Redesigning a minibinder against an Aha1-like domain

The target was the Activator of Hsp90 ATPase homologue 1/2-like C-terminal domain-containing protein from Bacillales.

Target sequence: MEVPRQGLLPDIRMMQVVDFPIQKVWEAIATSEGIAAWFMLNDFKPALGHMFFVDASPIGLIPCKVTLIDPPNRLSYEWGKDWLLTFELRDLDGQTELTVVHSGWDVNKVAESGRTHTVAHEKLSLAWTVLINRLVRRAIKK

Starting minibinder: VRTDFEFENPEHQRSYEELRARERALLEAGDEEGARDVRFFRYLFAFLNGDDPEEALEEARRLA

A model of the two together, with the target as the first chain:
């Protein structure tokens, strides 16, 4: 029996073990200065329900909202109209398992960039590997 | 390394040229680290929004 197609695309999930303690990785993802070092300029605050903007220049300012925060293990925030970014940290005996999940993908939608979700999904599946490398190199290793 | 990507969407083209100009201004001001950061985002933008993705992604990865 063929399962009906729902128009959904799978979450992008990337996991990397980084050779830094969990508190260092937490600071990179859950402070305005940390996020700015690898991702985007922003006015993030680590508080449930806090609404903020990221500067996704040249596309523009993107409204975001903290939907989950459990220091030092978990942070989620809405990114624009459709997407949710989730960061999960697990302590591995002094190293950190960092998992990034980018969810909210739908073949019937168009992203803030003007690209379809299908095209953006293909590209961001690769771009997240680059962004995680930048997080390690620029936000943690400093 | 390629610096003159073209985009079908005119808003993307203007956005890309703005990133190029910002990078150039930082270089003229002697801000090599700031220029490198803008260069990273310029190539990432070209990868995400352009139709010729392989060179742009490779360069963004190098600059990360």
């Amino acid at each position: 029996m063929e399962v009906p197609r729902q128009g959904l695309l799978p979450d992008i999930r990337m996991m990397q073990v980084v050779d830094f303690p969990i508190q260092k990785v937490w600071e990179a993802i859950a402070t305005s200065e940390g996020i700015a070092a690898w991702f985007m300029l922003n006015d993030f605050k680590p508080a449930l329900g806090h609404m903020f903007f990221v500067d996704a220049s040249p596309i523009g300012l993107i409204p975001c909202k903290v939907t989950l925060i459990d220091p030092p293990n978990r942070l989620s925030y809405e990114w624009g109209k459709d997407w949710l970014l989730t960061f999960e940290l697990r302590d591995l005996d002094g190293q950190t398992e960092l998992t990034v999940v980018h969810s909210g993908w739908d073949v019937n939608k168009v992203a803030e960039s003007g690209r379809t979700h299908t095209v953006a999904h293909e590209k961001l599946s690769l771009a997240w590997t680059v962004l995680i490398n930048r997080l390690v190199r620029r936000a943690i290793k400093k | 390394v390629r610096t003159d990507f073209e985009f079908e969407n005119p808003e993307h083209q203007r956005s890309y040229e703005e990133l190029r100009a910002r990078e150039r201004a930082l270089l003229e001001a002697g801000d090599e680290e700031g220029a490198r950061d803008v260069r990273f985002f310029r190539y990432l933008f070209a990868f995400l929004n352009g139709d010729d993705p392989e060179e742009a992604l490779e360069e963004a990865r190098r600059l990360a």

Every structure here was computed, and every verdict on binding is a prediction from a modelled interface, not a measurement.

The first candidate made three substitutions in the binder: Phe45→Met, Phe47→Tyr and Gly50→Glu. Phe45 had rested on the target's Pro58 and Phe47 on its Lys123 and Leu126, while the backbones of Phe47 and Gly50 hydrogen-bonded to Lys123. In the model, the set seemed to hurt binding, and the starting design stayed. Met45 reached the target's Ala56 and Ser57 too, but Tyr47 left Leu126, perhaps because a more polar ring suited that leucine less well.

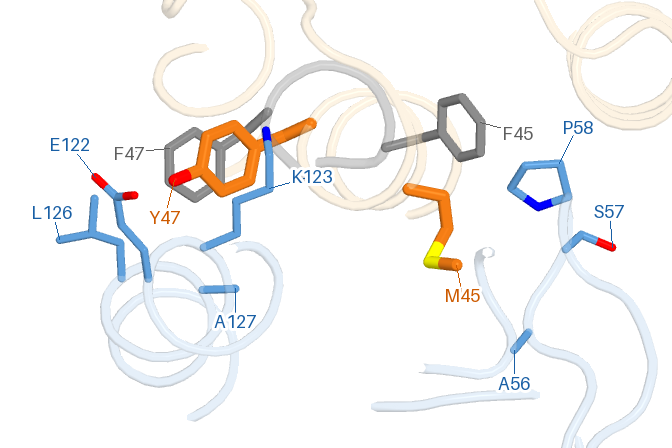
Phe47→Tyr and Phe45→Met, with old side chains in gray, new ones in orange and target residues, including Pro58, Lys123 and Leu126, in blue. Dashes in these pictures mark polar contacts in a single prediction; the text counts only contacts that most of the models share.

Next came Asp37→Ile and Phe40→Tyr in the binder's second helix. Asp37 had formed salt bridges with the target's Arg134 and Arg138, and Phe40 had lain against its Val130 and Arg134. With this pair, engagement was predicted to be severely impaired, so neither was kept. Tyr40 held the same contacts, but Ile37 only grazed Arg134. A hydrophobic side chain probably left the arginines short of a polar partner.

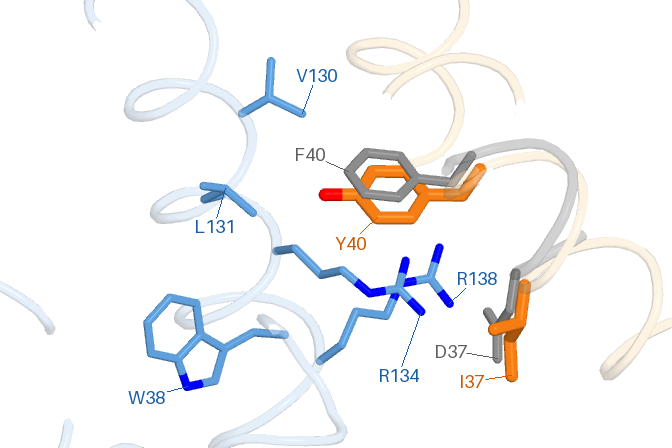
Phe40→Tyr and Asp37→Ile beside the target's Val130, Arg134 and Arg138.

The third candidate combined Ser15→Ala, in the first helix, with Asn49→Phe, at the end of the second. Ser15 had touched the target's Pro58, and Asn49 had made a backbone hydrogen bond to its Arg115. The short version: better predicted binding, and both substitutions were carried forward. Ala15 stayed on Pro58, while Phe49 settled against the target's Ile59, Ser113 and Arg115. The ring's added coverage plausibly outweighed contacts lost elsewhere, though neither change was tried alone.

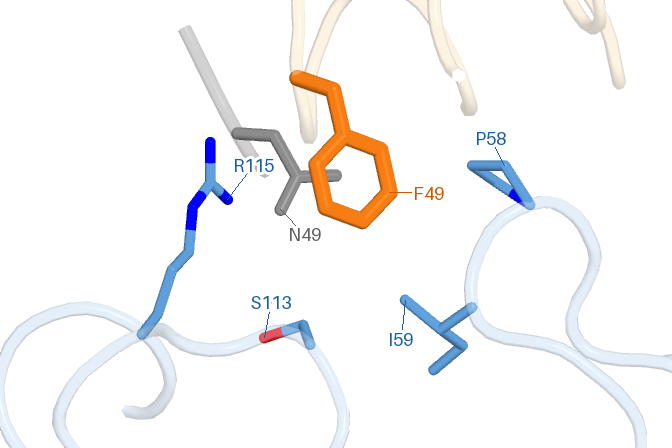
Asn49→Phe near the target's Ile59, Ser113 and Arg115.

Onto that design went Phe41→Trp, Leu48→Tyr and, in the third helix, Arg61→Asp. Phe41 had contacted the target's Trp38, Phe39 and Arg134, Leu48 had bonded through its backbone to Arg115, and Arg61 had only brushed Leu126, Val130 and Arg137. As far as predicted binding went, the trio was beneficial, and it joined the best design so far.

Trp41 leaned on the target's Phe39. Tyr48 kept the backbone bond, hydrogen-bonded to the target's Ser113 and nestled among its Arg115, Ala120, Lys123 and Leu124. Asp61 touched the target's Val130, hydrogen-bonded to Asn133 and formed a salt bridge with Arg137. A ring with a polar tip and an acid facing an arginine both looked like better matches, although their shares could not be separated.

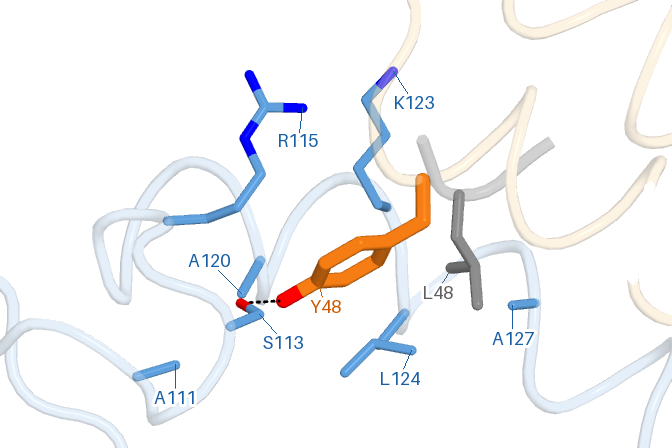
Leu48→Tyr among the target's Ser113, Arg115, Ala120, Lys123 and Leu124.

The fifth candidate carried Thr3→Asp and Asp37→Ser. Thr3, in a loop, had no lasting contact with the target, while Asp37 had a salt bridge to the target's Arg134. The pair seemed to help modelled binding and became part of the best design so far. Asp3 found no steady partner either, and Ser37 hydrogen-bonded to Arg134. These contacts did not explain the gain, but they suggested that position 37 could manage without a charge.

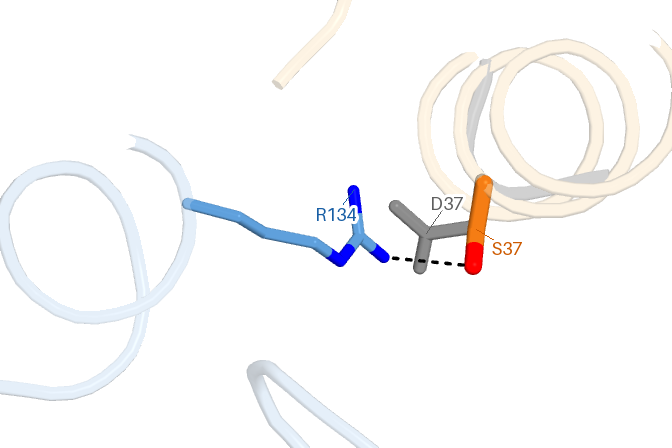
Asp37→Ser next to the target's Arg134.

Leu19→Phe, Phe45→Trp and Leu57→Trp enlarged one side chain in each binder helix. Leu19 had lacked a steady contact, Phe45 had sat on the target's Pro58, and Leu57 had covered its Leu126, Ala127 and Val130. With these changes, engagement was expected to be greatly impaired, and they were dropped. Phe19 and Trp45 both met Pro58, but Trp57 lost Ala127, and the binder's Asp61 lost its salt bridge. The added bulk may have shifted how the binder sat.

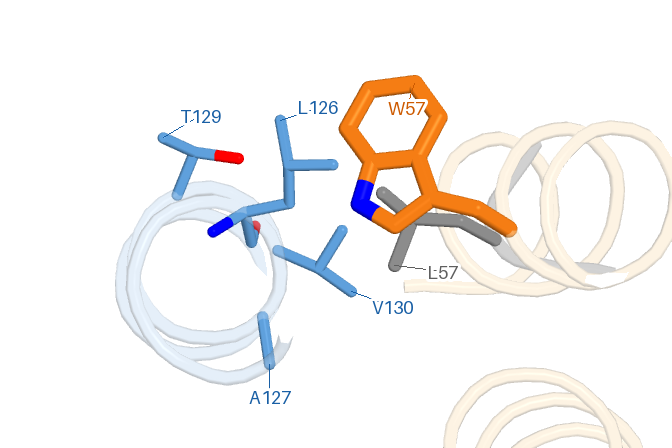
Leu57→Trp against the target's Leu126, Ala127 and Val130.

The seventh candidate tried Trp41→Leu, Tyr48→Leu and Ala60→Leu. Trp41 had touched the target's Phe39, Tyr48 had filled the site between its Ser113 and Leu124, and Ala60 had scarcely reached its Val130. In short, predicted binding was much worse, and nothing was kept. Leu60 gained contact with Val130, but Leu41 hardly met Phe39, and Leu48 gave up Ser113 and Ala120. The leucines were probably too small to replace the rings.

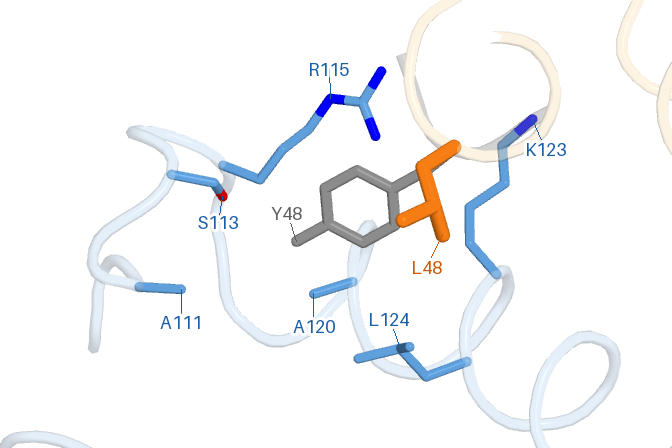
Tyr48→Leu with the target's Ser113, Arg115, Lys123 and Leu124.

Leu19→Thr and Asp61→Tyr followed. Leu19 had no regular partner, whereas Asp61 had engaged the target's Val130, Asn133 and Arg137. For computed binding, the pair was strongly detrimental and was discarded. Thr19 made no steady contact, and Tyr61 lay on Val130 and Asn133 without the hydrogen bonds or salt bridge. Losing those polar links was the likeliest cause.

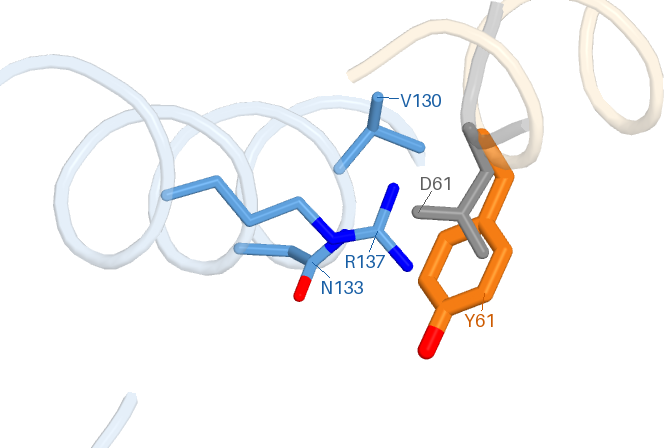
Asp61→Tyr facing the target's Val130, Asn133 and Arg137.

The ninth candidate paired Phe49→Leu with Leu57→Asn. Phe49 had pressed on the target's Ile59 and Ser113, and Leu57 on its Leu126, Ala127 and Val130. The changes appeared to hurt predicted binding and were set aside. Leu49 contacted only the target's Arg115, and Asn57 merely skimmed the patch that leucine had covered. Both sites seemed to lose hydrophobic packing.

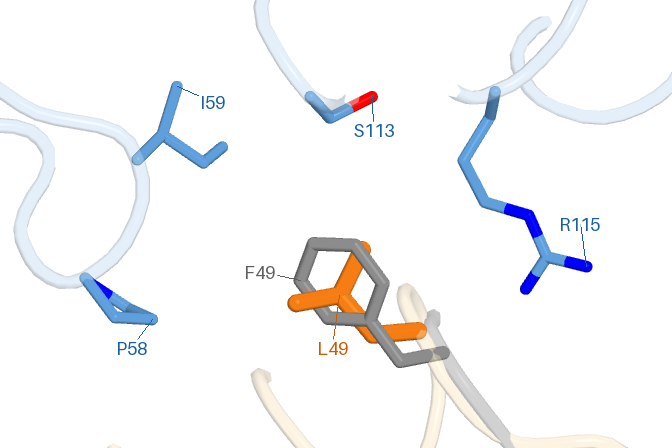
Phe49→Leu beside the target's Ile59, Ser113 and Arg115.

Trp41→Phe and Tyr48→Leu restored two starting residues. Trp41 had rested on the target's Phe39, and Tyr48 had hydrogen-bonded to its Ser113 while packing widely around it. With this reversal, engagement was predicted to be impaired, so Trp41 and Tyr48 stayed. Phe41 still reached Phe39, but Leu48 lost the Ser113 bond and packed only against the target's Lys123 and Leu124. That pointed to position 48, without isolating it.

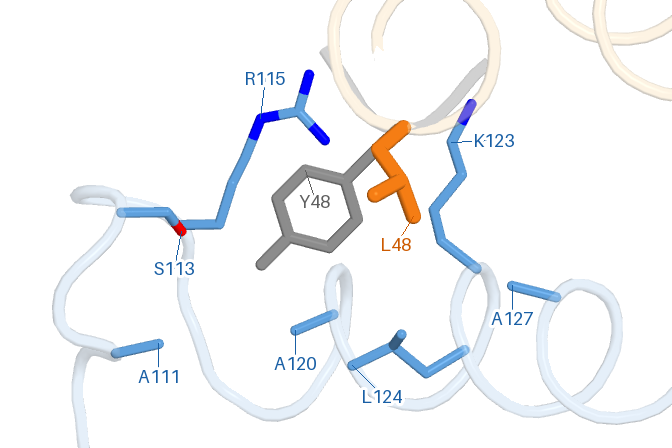
Tyr48→Leu amid the target's Ser113, Ala120, Lys123 and Leu124.

The eleventh candidate brought Tyr48→Gln, Asp61→Trp and Ala64→Met. Tyr48 had bonded to the target's Ser113, Asp61 had bonded to its Asn133 and Arg137, and the binder's terminal Ala64 had touched Asn133 and Arg134. The brief verdict: far worse predicted binding, and the set was rejected. The binder could not be placed reliably on the target, so there were no new contacts to interpret. Disturbing two polar anchors at once may have been responsible.

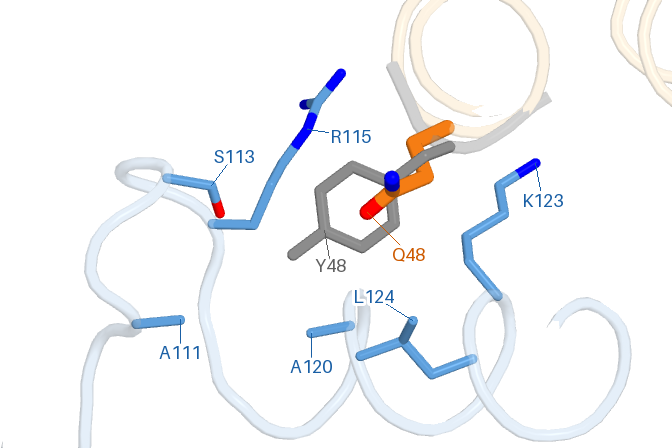
Tyr48→Gln shown with the target's Ser113, Arg115 and Lys123.

Ala60→Leu and Asp61→Arg changed neighbours in the third helix. Ala60 had sat at the edge of the target's Val130, and Asp61 had paired with its Asn133 and Arg137. In terms of modelled binding, this was detrimental and was not adopted. Leu60 packed against Val130, but Arg61 made only glancing contacts. Putting a positive charge back beside Arg137 probably cost more than the leucine could offer.

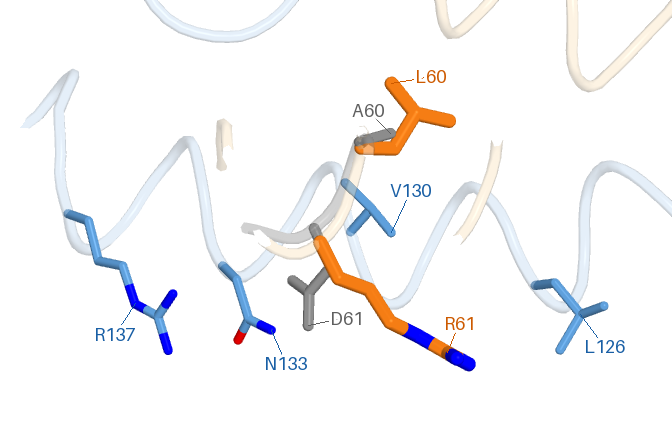
Asp61→Arg and Ala60→Leu near the target's Val130, Asn133 and Arg137.

The thirteenth candidate made Glu33→Tyr and Leu57→Phe. Glu33, in the second helix, had formed a salt bridge with the target's Arg138, and Leu57 had spanned its Leu126, Ala127 and Val130. In the prediction, the pair seemed to hurt binding and was left behind. Tyr33 only grazed Arg138, Phe57 lost Ala127, and the binder's Asp61 lost its polar links. As with tryptophan, a ring at 57 may have disturbed Asp61, one helical turn away.

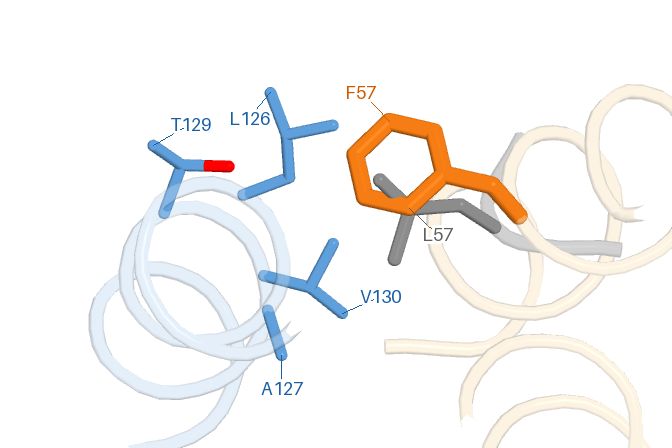
Leu57→Phe over the target's Leu126, Ala127 and Val130.

Then came Phe49→Asp, Leu57→His and Asp61→Gln. Phe49 had touched the target's Ile59 and Ser113, Leu57 the patch around its Ala127, and Asp61 its Val130, Asn133 and Arg137. If the binder took on all three, its engagement was expected to be badly impaired, so none was retained. Asp49 gained a salt bridge with the target's Arg115, but His57 held only Leu126 and Gln61 only Val130. The new charge pair apparently could not repay the lost packing and bonds.

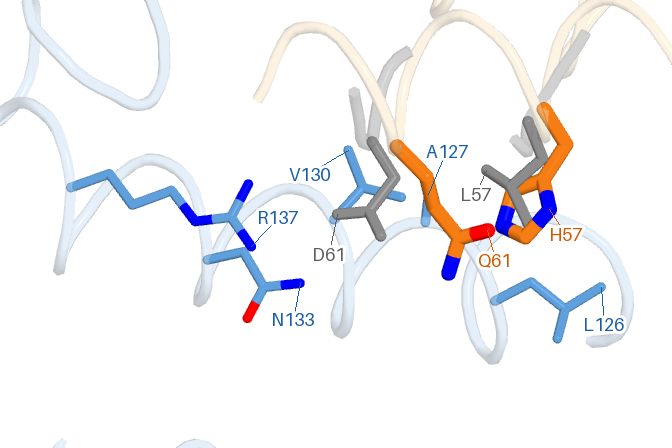
Asp61→Gln and Leu57→His along the target's Leu126, Val130, Asn133 and Arg137.

The fifteenth candidate grouped Ala60→Val, Asp61→Gly and Leu63→Glu. Ala60 had lightly touched the target's Val130 and Leu63 its Arg134 and Arg138, while Asp61 had bonded to Asn133 and Arg137. Put briefly, computed binding was much worse, and the group was dropped. Val60 met Val130 and the Glu63 backbone bonded to Arg134 and Arg138, but Gly61 made almost no contact. Glycine removed the acid and may also have loosened the helix.

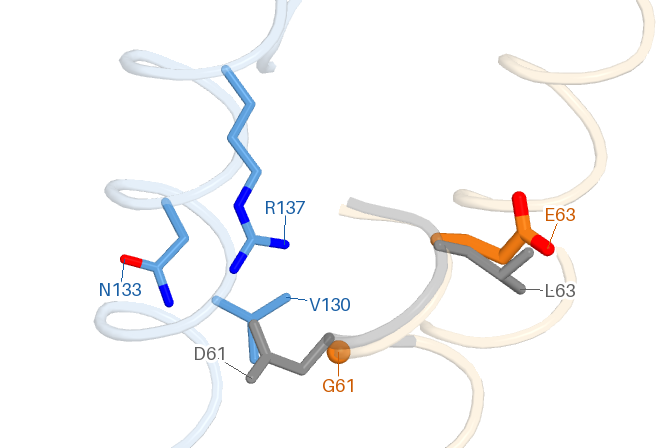
Asp61→Gly and Leu63→Glu with the target's Val130, Asn133 and Arg137.

Glu33→Asp and Phe40→Leu trimmed two side chains in the second helix. Glu33 had paired with the target's Arg138, and Phe40 had covered its Val130, Leu131 and Arg134. As for predicted binding, the pair was highly detrimental and was not kept. Asp33 had no steady contact, and Leu40 retained only Arg134. Although charge and hydrophobic character were conserved, the smaller residues probably lacked the reach.

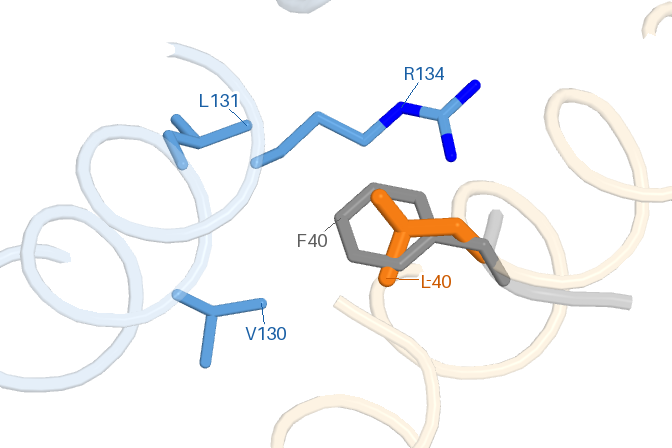
Phe40→Leu beside the target's Val130, Leu131 and Arg134.

The best design overall was the fifth candidate, carrying Thr3→Asp, Ser15→Ala, Asp37→Ser, Phe41→Trp, Leu48→Tyr, Asn49→Phe and Arg61→Asp. Its interface was modelled with confidence, and its predicted binding was far better than that of the starting design.

Final minibinder: VRDDFEFENPEHQRAYEELRARERALLEAGDEEGARSVRFWRYLFAFYFGDDPEEALEEADRLA

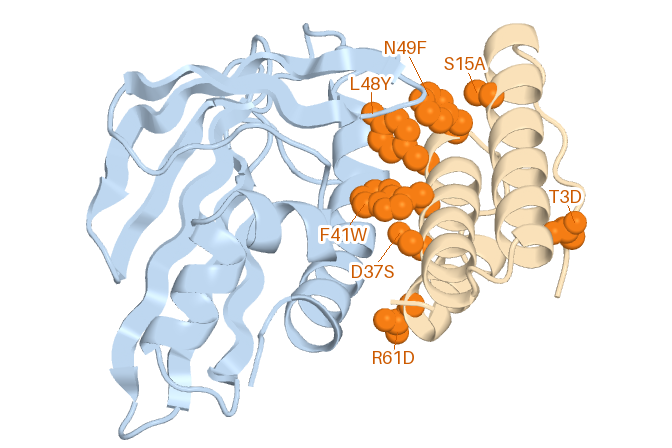
The final complex, with the target in pale blue, the binder in pale orange and side chains that differ from the start as orange spheres.

For this target, the predictions favored an interface carried mainly by the binder's second and third helices. On the second, they favored aromatic side chains: Tyr48 bonding to the target's Ser113, Phe49 against its Ile59, Trp41 on its Phe39, Phe45 on its Pro58, Phe47 on its Lys123 and Leu126, and Phe40 across its Val130, Leu131 and Arg134. On the third, they favored a medium-sized aliphatic residue, Leu57, over the target's Leu126, Ala127 and Val130.

The target's cluster of arginines was best served by polar binder residues: Asp61 for Arg137 and nearby Asn133, the longer acid Glu33 for Arg138, and Ser37 for Arg134. Every candidate that replaced Asp61 or Tyr48 was predicted to bind worse. The predictions also disfavored rings or polar residues at binder position 57, isoleucine at 37, and smaller side chains at 33, 40 and 49. Because substitutions always came in groups, each of these preferences remains an inference about one part of a combined change.